Scientist: The target is the ATP synthase epsilon chain from a Paracoccaceae bacterium: MHFDLVSPEKSVASIEVDAVDLPGVEGDMTAMDGHLPMLTSLRPGFVKARVGGDETRYVVAGGFVEITADSVTVLADEVFPEEEFTTPVLDDLVSRLEETASTKEMQEKDKAEKRLGDAISLRSQISH

The starting nanobody, numbered sequentially along its chain, is: DVQLQESGGGSVQAGGSLTLSCTASGLTSNNYLAGWYRQAPGKERELIATIMRQGGTMYKDSVQGRFIITRDNTGDNTKSTVTLQMNRLKPEDTAVYYCNTYDIPRPRPTWGQGTRVTVSS

Predicted starting complex, target first:
């Protein structure tokens, strides 16, 4: 299946893959050939593109994904290849999300705090 | 190369409506991906609305239910238009608005100058 990963500042990937793991807001999911058509939002997390025994990992800071029977297209707010997603980069993202949550109220604050929590949890997955 | 031109910005009172347009020329496909972005003073540019290759639309929570993105592919490649209908505008919507299109695998176009929207209370 074809996988495209795009951000406003970078065209990051356009490759053929066996599967893509996605950090959907409704839960983690895997897209493969023959997947039902789906459109959903992404939370901060890893997008993992699998080709054979190899896996390429990207960090997204939210975005949208469209899945068809033979394609996956991700338009992300921010994208970092795994090797570029260092502790300073994560600390900057967390700081920006903390500021956002501090300015929100009620239901919007709850959503912003969940997004912040998802970003913080990435710290245990960083390899430098 | 794909060329973008944003238009339709202006000043409006809170509760008002505006329609932004983005003319894209040089596309090779009718199923391109498109998005609207905005940048308020001192803030980062944020994606607020997208229309995906199959026509599905997604919105940021801050604009959901108020903004509508549409795509018109009925003209030739020099007349493709992406539209953002903005309703019930709030002062917080004050920003410079940008569009972009993604005719993957082709490179995305360079950002335009955008179109300014000012919402007064």
């Amino acid at each position: 299946m074809h996988f495209d990963l795009v951000s406003p500042e970078k065209s990051v990937a356009s490759i053929e893959v066996d599967a893509v793991d996605l950090p959907g807001v409704e839960g983690d999911m895997t897209a493969m050939d023959g997947h039902l058509p789906m459109l959903t939002s992404l939370r901060p997390g890893f997008v993992k593109a699998r080709v054979g025994g190899d896996e390429t990992r990207y960090v997204v800071a939210g975005g949208f994904v469209e899945i068809t029977a033979d394609s996956v297209t991700v338009l992300a707010d921010e994208v970092f290849p795994e090797e570029e997603f260092t502790t300073p980069v994560l600390d900057d993202l967390v700081s920006r999300l903390e500021e956002t949550a501090s300015t929100k109220e009620m239901q919007e604050k709850d959503k912003a705090e969940k997004r912040l929590g998802d970003a913080i949890s990435l710290r245990s997955q960083i390899s430098h | 190369d794909v060329q973008l031109q944003e238009s339709g910005g202006g000043s409006v009172q809170a509760g008002g409506s505006l329609t932004l347009s983005c003319t894209a020329s040089g596309l090779t496909s009718n199923n391109y991906l498109a998005g609207w972005y905005r940048q308020a003073p001192g803030k980062e540019r944020e994606l607020i609305a997208t229309i995906m290759r199959q026509g599905g639309t997604m919105y940021k929570d801050s604009v959901q239910g108020r903004f509508i993105i549409t795509r018109d592919n009925t003209g030739d490649n020099t007349k493709s238009t992406v539209t953002l209908q903005m309703n019930r505008l709030k002062p917080e919507d004050t920003a410079v608005y940008y569009c972009n299109t993604y005719d993957i695998p082709r490179p995305r176009p360079t950002w335009g100058q955008g179109t300014r929207v000012t919402v007064s209370s």

Colleague: All structures and binding effects here are computed predictions, not measurements.

Scientist: The first mutant has I to L at position 104, a CDR3 residue resting against target D4 and V6. True or false: this is predicted to favor binding.

Colleague: True, and it becomes the parent sequence. L104 keeps the same partners. Elsewhere, binder G56 gains a backbone hydrogen bond to target E66, binder Y102 bonds to the backbone of target S7, and binder E44 loses its salt bridge with target R96. Leucine's different branching may let the interface settle differently.

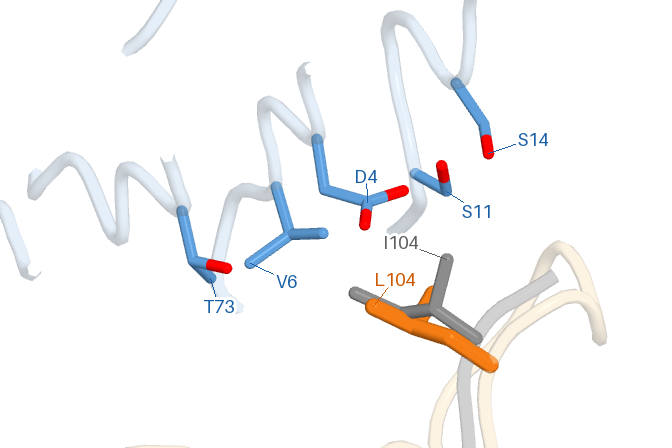
I to L at position 104, with the old side chain gray, the new one orange, and target D4, V6, S11, S14 and T73 blue. Only one of the repeated predictions is pictured each time, with dashes for its possible hydrogen bonds; the text goes by what most predictions agree on, which may be fewer bonds.

Scientist: Next come M to L at position 58 in CDR2 and N to D at position 100 in CDR3. M58 lies against target L39, T40, S41 and F64, while N100 grazes target P8. How does predicted affinity compare?

Colleague: It falls far short of the parent sequence. No reliable bound arrangement emerges. Branched leucine may fit poorly where flexible methionine lies, or aspartate may bring an unwelcome charge.

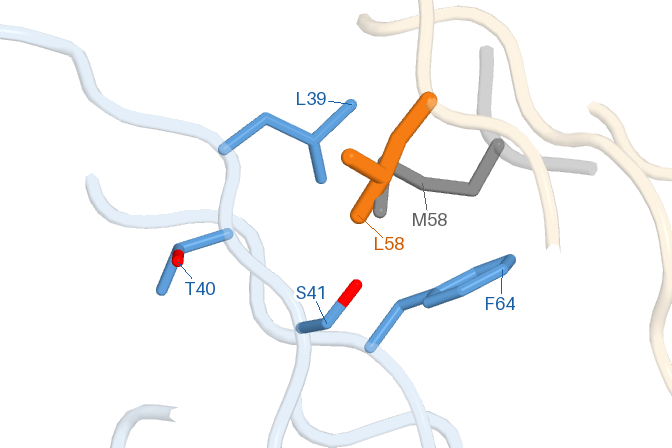
M to L at position 58, beside target L39, T40, S41 and F64.

Scientist: In CDR3, take Y to R at position 102 and P to V at position 107. Y102 touches target V6 and hydrogen-bonds to the target backbone at S7, K10 and S11; P107 pairs backbone to backbone with target S11. Is predicted binding increased, decreased or unchanged?

Colleague: Decreased. R102 keeps target V6 and bonds to the target backbone at S7 and P8, but V107 finds no lasting partner. Releasing target K10 and S11 may be the cost, and either mutation could contribute.

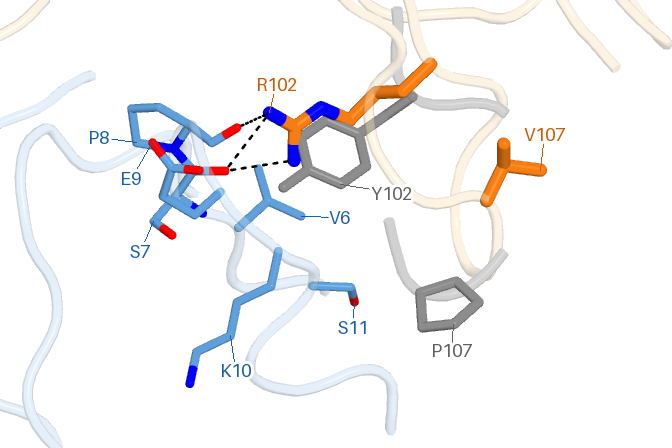
Y to R at position 102 and P to V at position 107, along target V6 through S11.

Scientist: Evaluate Y to H at position 102 alone, replacing that same hydrogen-bonding tyrosine.

Colleague: It probably matches the parent sequence in modelled binding, and is not kept. H102 sits against target V6, K10 and S11 without tyrosine's hydrogen bonds, which suggests that a ring's packing can suffice here.

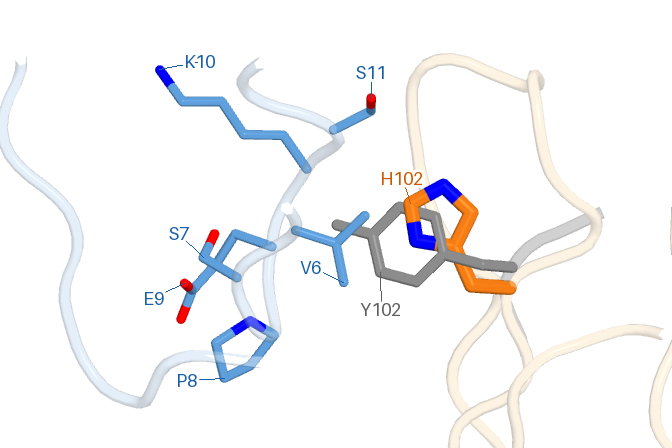
Y to H at position 102, along target V6 through S11.

Scientist: In CDR2, consider G to Y at position 56 with M to L at position 58. The G56 backbone bonds to target E66, and M58 covers the target patch around L39 and F64. Is this a predicted improvement?

Colleague: No, a large step backward, with no dependable placement on the target. Both mutants containing L58 behave this way, which casts suspicion on it. However, glycine permits backbone shapes that tyrosine resists, so Y56 could also be responsible.

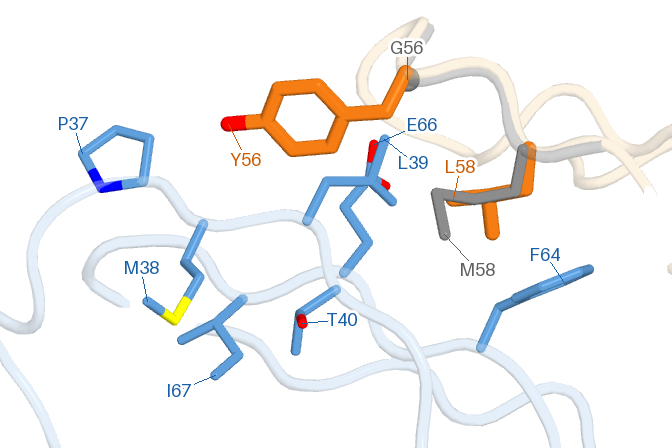
G to Y at position 56 and M to L at position 58, overlaid on the earlier design's pose near target L39, T40, F64 and E66.

Scientist: Now L to F at position 104 and P to L at position 107. L104 contacts target D4 and V6, and P107 has its backbone bond to target S11. True or false: the pair is expected to favor binding.

Colleague: False; predicted binding is essentially unaffected, and the parent sequence stays. F104 touches target D4 and T73, L107 reaches target S14, and binder W111 bonds to the backbone of target P8. The new contacts may simply offset those lost.

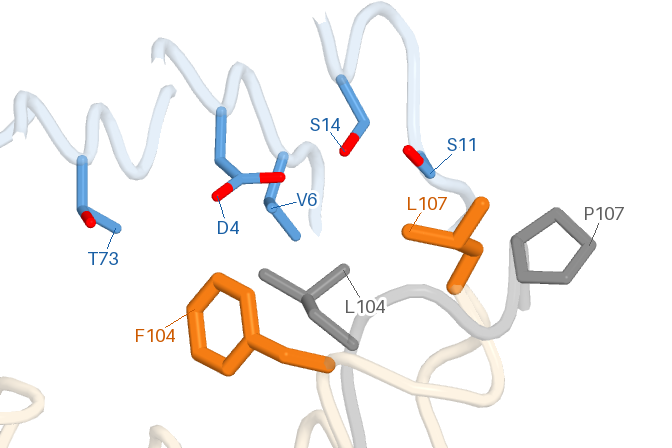
L to F at position 104 and P to L at position 107, with target D4, V6, S11, S14 and T73.

Scientist: Another mutant combines T to D at position 57 in CDR2 with Y to R at position 102. T57 only brushes target L39, while Y102 holds the target's S7 to S11 turn. How does its modelled affinity compare?

Colleague: It falls well below the parent sequence. The nanobody shifts, with R102 now forming a salt bridge to target E66 and touching target L75. Binder R53 loses its salt bridge to target D4, and binder G56 its bond to target E66. Arginine may be pulling toward a new partner at the expense of others, though D57 could contribute.

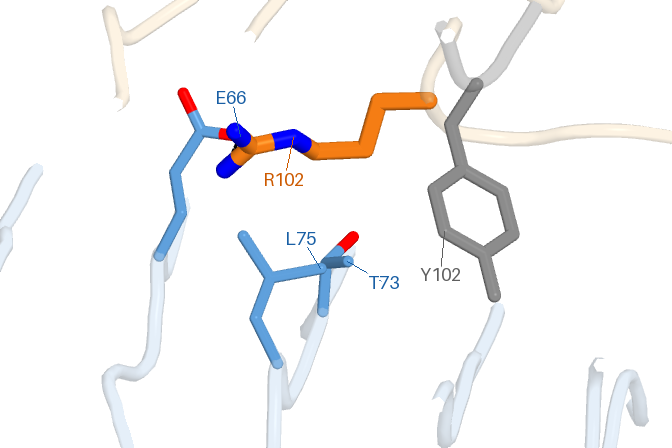
Y to R at position 102, with the old binder overlaid on the new pose near target E66, T73 and L75.

Scientist: Classify the predicted effect on binding of P to A at position 109, a CDR3 proline that leans on target E9.

Colleague: Decreased. A109 makes no consistent contact, and binder Y102 loses its hydrogen bonds to the target backbone at S7 and K10. Proline's rigid ring probably both supplies packing and braces the loop that positions Y102.

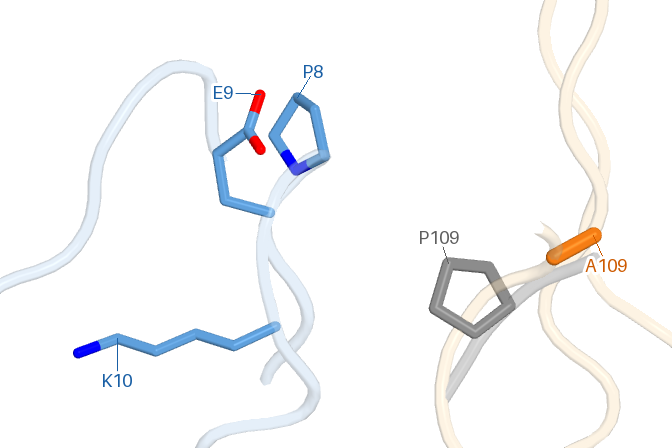
P to A at position 109, beside target P8, E9 and K10.

Scientist: Evaluate T to W at position 57 with Y to R at position 102. Again, the threonine skims target L39 and the tyrosine lies along the target's turn.

Colleague: It is predicted to underperform the parent sequence badly, leaving no trustworthy complex to inspect. Every mutant with R102 loses ground, consistent with a preference for a ring there, but each has another mutation, here a bulky tryptophan.

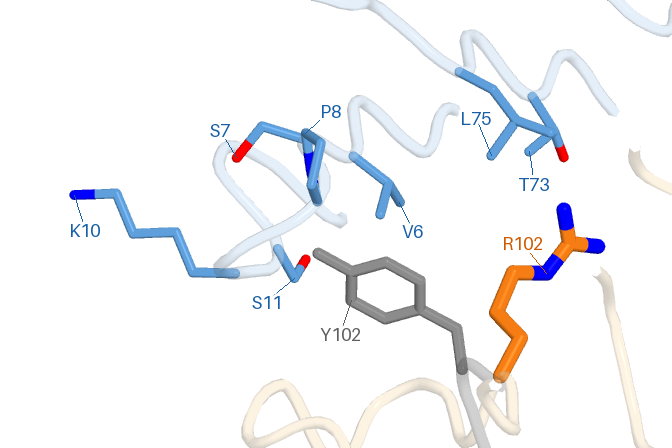
Y to R at position 102, with target V6, S7, P8, K10, S11, T73 and L75.

Scientist: What about Y to E at position 102 and P to H at position 107? Both old residues bond to the backbone of the target's turn. Is an improvement predicted?

Colleague: No, a major setback. E102 retains only target V6, H107 has no stable contact, and binder G56 loses its bond to target E66. Glutamate probably replaces a flat ring poorly, and removing proline may also loosen CDR3.

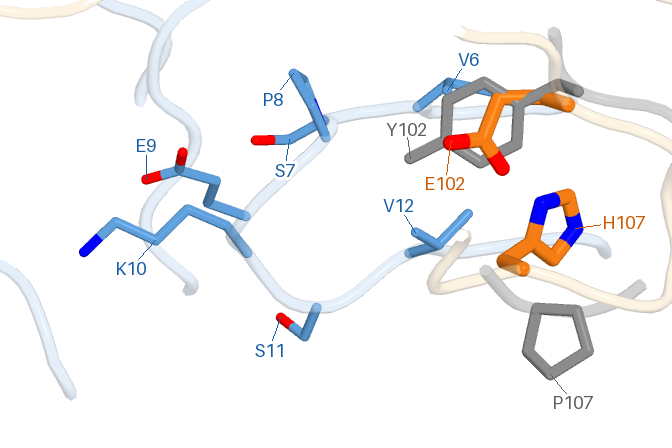
Y to E at position 102 and P to H at position 107, along target V6 through V12.

Scientist: Next, R to P at position 53 in CDR2 accompanies Y to H at position 102, against the target's turn. R53 has a salt bridge to target D4, a backbone bond to target E66 and contact with target T73. True or false: the predictions favor this mutant's binding.

Colleague: True, and both mutations enter the parent sequence. P53 keeps only target T73, H102 touches target V6, K10 and S11, and binder L104 leaves target V6. The contacts do not explain the gain. Since H102 alone is about neutral, P53 is the likelier cause, perhaps by stiffening CDR2.

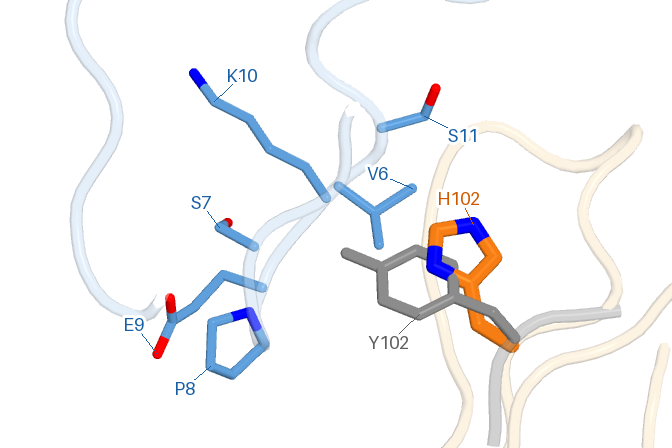
Y to H at position 102, beside target V6 through S11.

Scientist: Also in CDR2, take M to F at position 52 and Q to A at position 54. M52 meets target V65, E66 and T73; Q54 touches target E66 and T68, its backbone bonding to the former. How does expected affinity compare?

Colleague: It outperforms the parent sequence and replaces it. F52 keeps methionine's partners and adds target L39, F64 and L75, while binder T50 loses target F64. A54 gives up target T68 but retains the backbone bond, which needs no long side chain. The aromatic ring plausibly fills the hydrophobic patch better, although neither mutation is isolated.

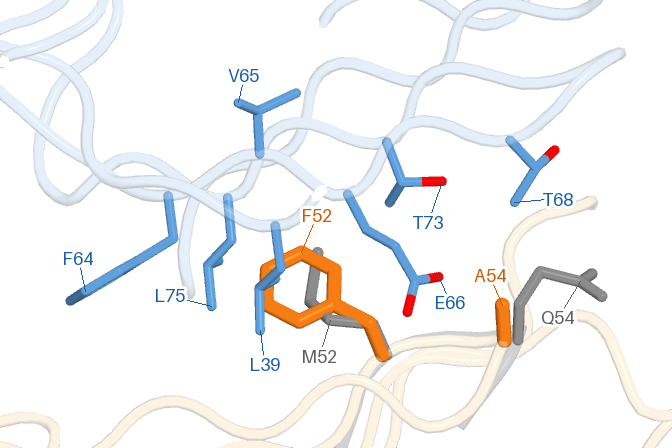
M to F at position 52 and Q to A at position 54, with target L39, F64, V65, E66, T68, T73 and L75.

Scientist: Classify the predicted effect of T to N at position 50, a CDR2 residue adjoining target L75.

Colleague: Essentially unchanged, so T50 stays. N50 also touches target L75, suggesting that either small polar side chain fits.

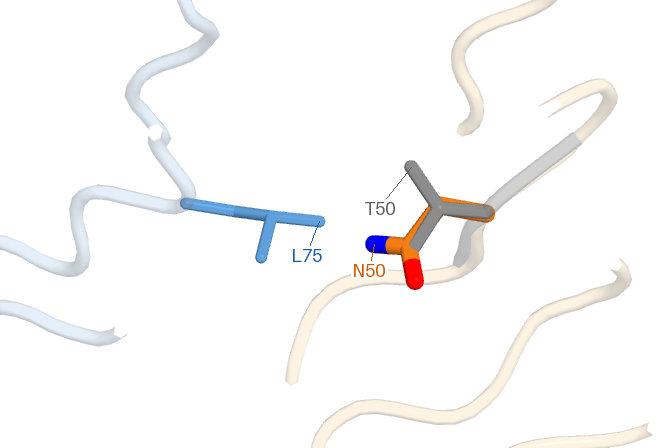
T to N at position 50, beside target L75.

Scientist: Evaluate T to A at position 57 and P to I at position 109. T57 just reaches target L39, and P109 rests on target E9.

Colleague: Predicted binding is about level with the parent sequence, which stays. A57 still grazes target L39, and I109 contacts target E9 and K10. Binder H102 loses target K10 and S11, while binder T50 regains target F64. Isoleucine may preserve packing at position 109 that alanine cannot, so proline's rigidity does not appear essential.

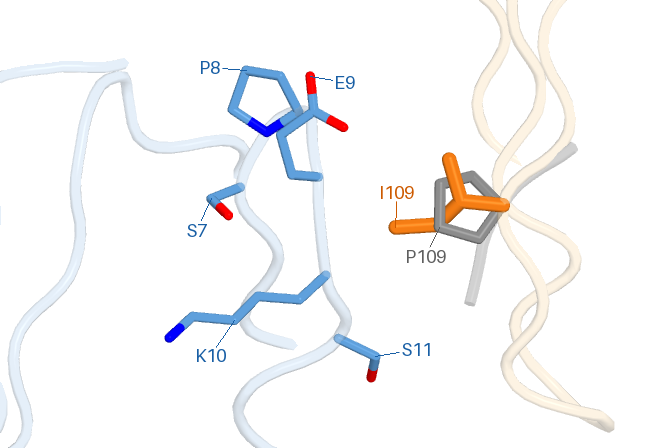
P to I at position 109, along target S7 through S11.

Scientist: At those same sites, by target L39 and E9, is T to Y at position 57 with P to K at position 109 a predicted improvement?

Colleague: No, it is far worse. Y57 hardly engages target L39, and K109 only brushes target E9, forming no salt bridge despite the opposite charges. Lost packing at position 109 or tyrosine's bulk may matter, but the contacts do not explain so large a drop.

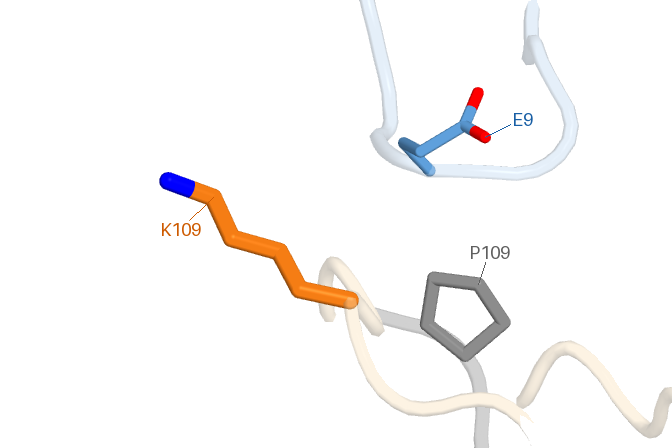
P to K at position 109, with the old binder overlaid on the new pose near target E9.

Scientist: Consider N to R at position 100 and L to Q at position 104. N100 now bonds to the backbone of target P8, and L104 lies against target D4. True or false: this is predicted to favor binding.

Colleague: False; it is expected to weaken it. R100 bonds to the target backbone at S7 and P8, but Q104 only skims target D4, V6 and T73. Binder A54 loses its packing against target E66, and binder G55 its backbone bond there. Those losses may outweigh the added bonding, with neither mutation singled out.

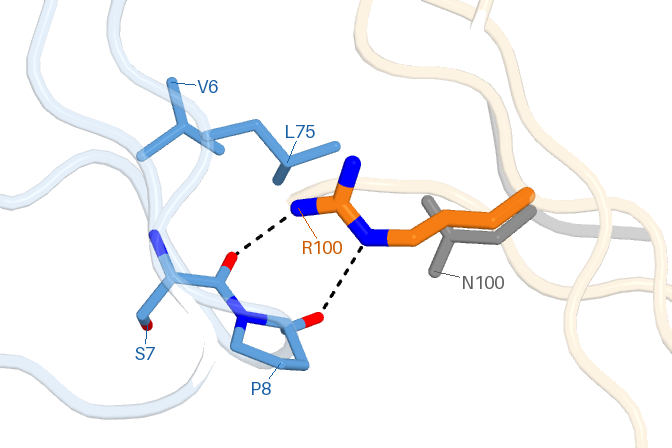
N to R at position 100, with target V6, S7, P8 and L75.

Scientist: Which design is best overall?

Colleague: The one carrying F52, P53, A54, H102 and L104. It has a confidently modelled interface and is predicted to bind far better than the starting nanobody: DVQLQESGGGSVQAGGSLTLSCTASGLTSNNYLAGWYRQAPGKERELIATIFPAGGTMYKDSVQGRFIITRDNTGDNTKSTVTLQMNRLKPEDTAVYYCNTHDLPRPRPTWGQGTRVTVSS

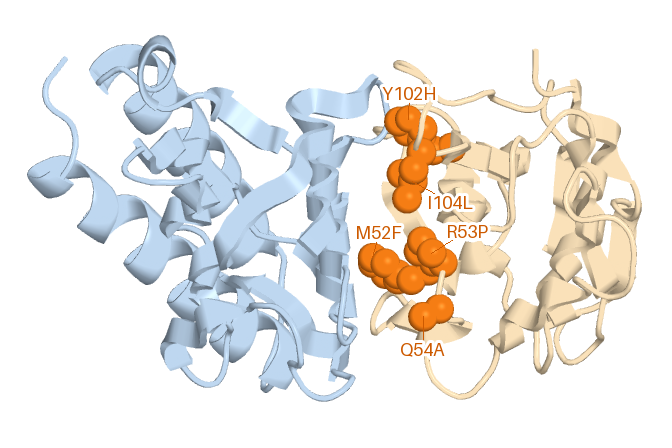
The whole final complex, with the target pale blue, the binder pale orange, and side chains that differ from the start as orange spheres.

Scientist: What does this target want from a binder?

Colleague: In CDR2, the predictions favor hydrophobic cover over target L39, F64 and L75, supplied by aromatic F52 and flexible M58. They also favor proline at position 53, followed by small residues at 54 to 56 whose backbones hydrogen-bond to target E66.

In CDR3, they favor a close fit along target D4 to S11: tyrosine or histidine at binder position 102, a hydrophobic residue such as leucine at 104, and proline or isoleucine at 109. Binder N100 and P107 bond to the target backbone. From the framework, Y37 and W111 contact target P8, while R45 and D61 form salt bridges with target E9 and K111, respectively.

The predictions disfavor alanine at binder position 109. With less certainty, because the mutations come in pairs, they also disfavor leucine at 58, bulky aromatics at 56 or 57, glutamine at 104, and charged side chains at 100, 102 or 109.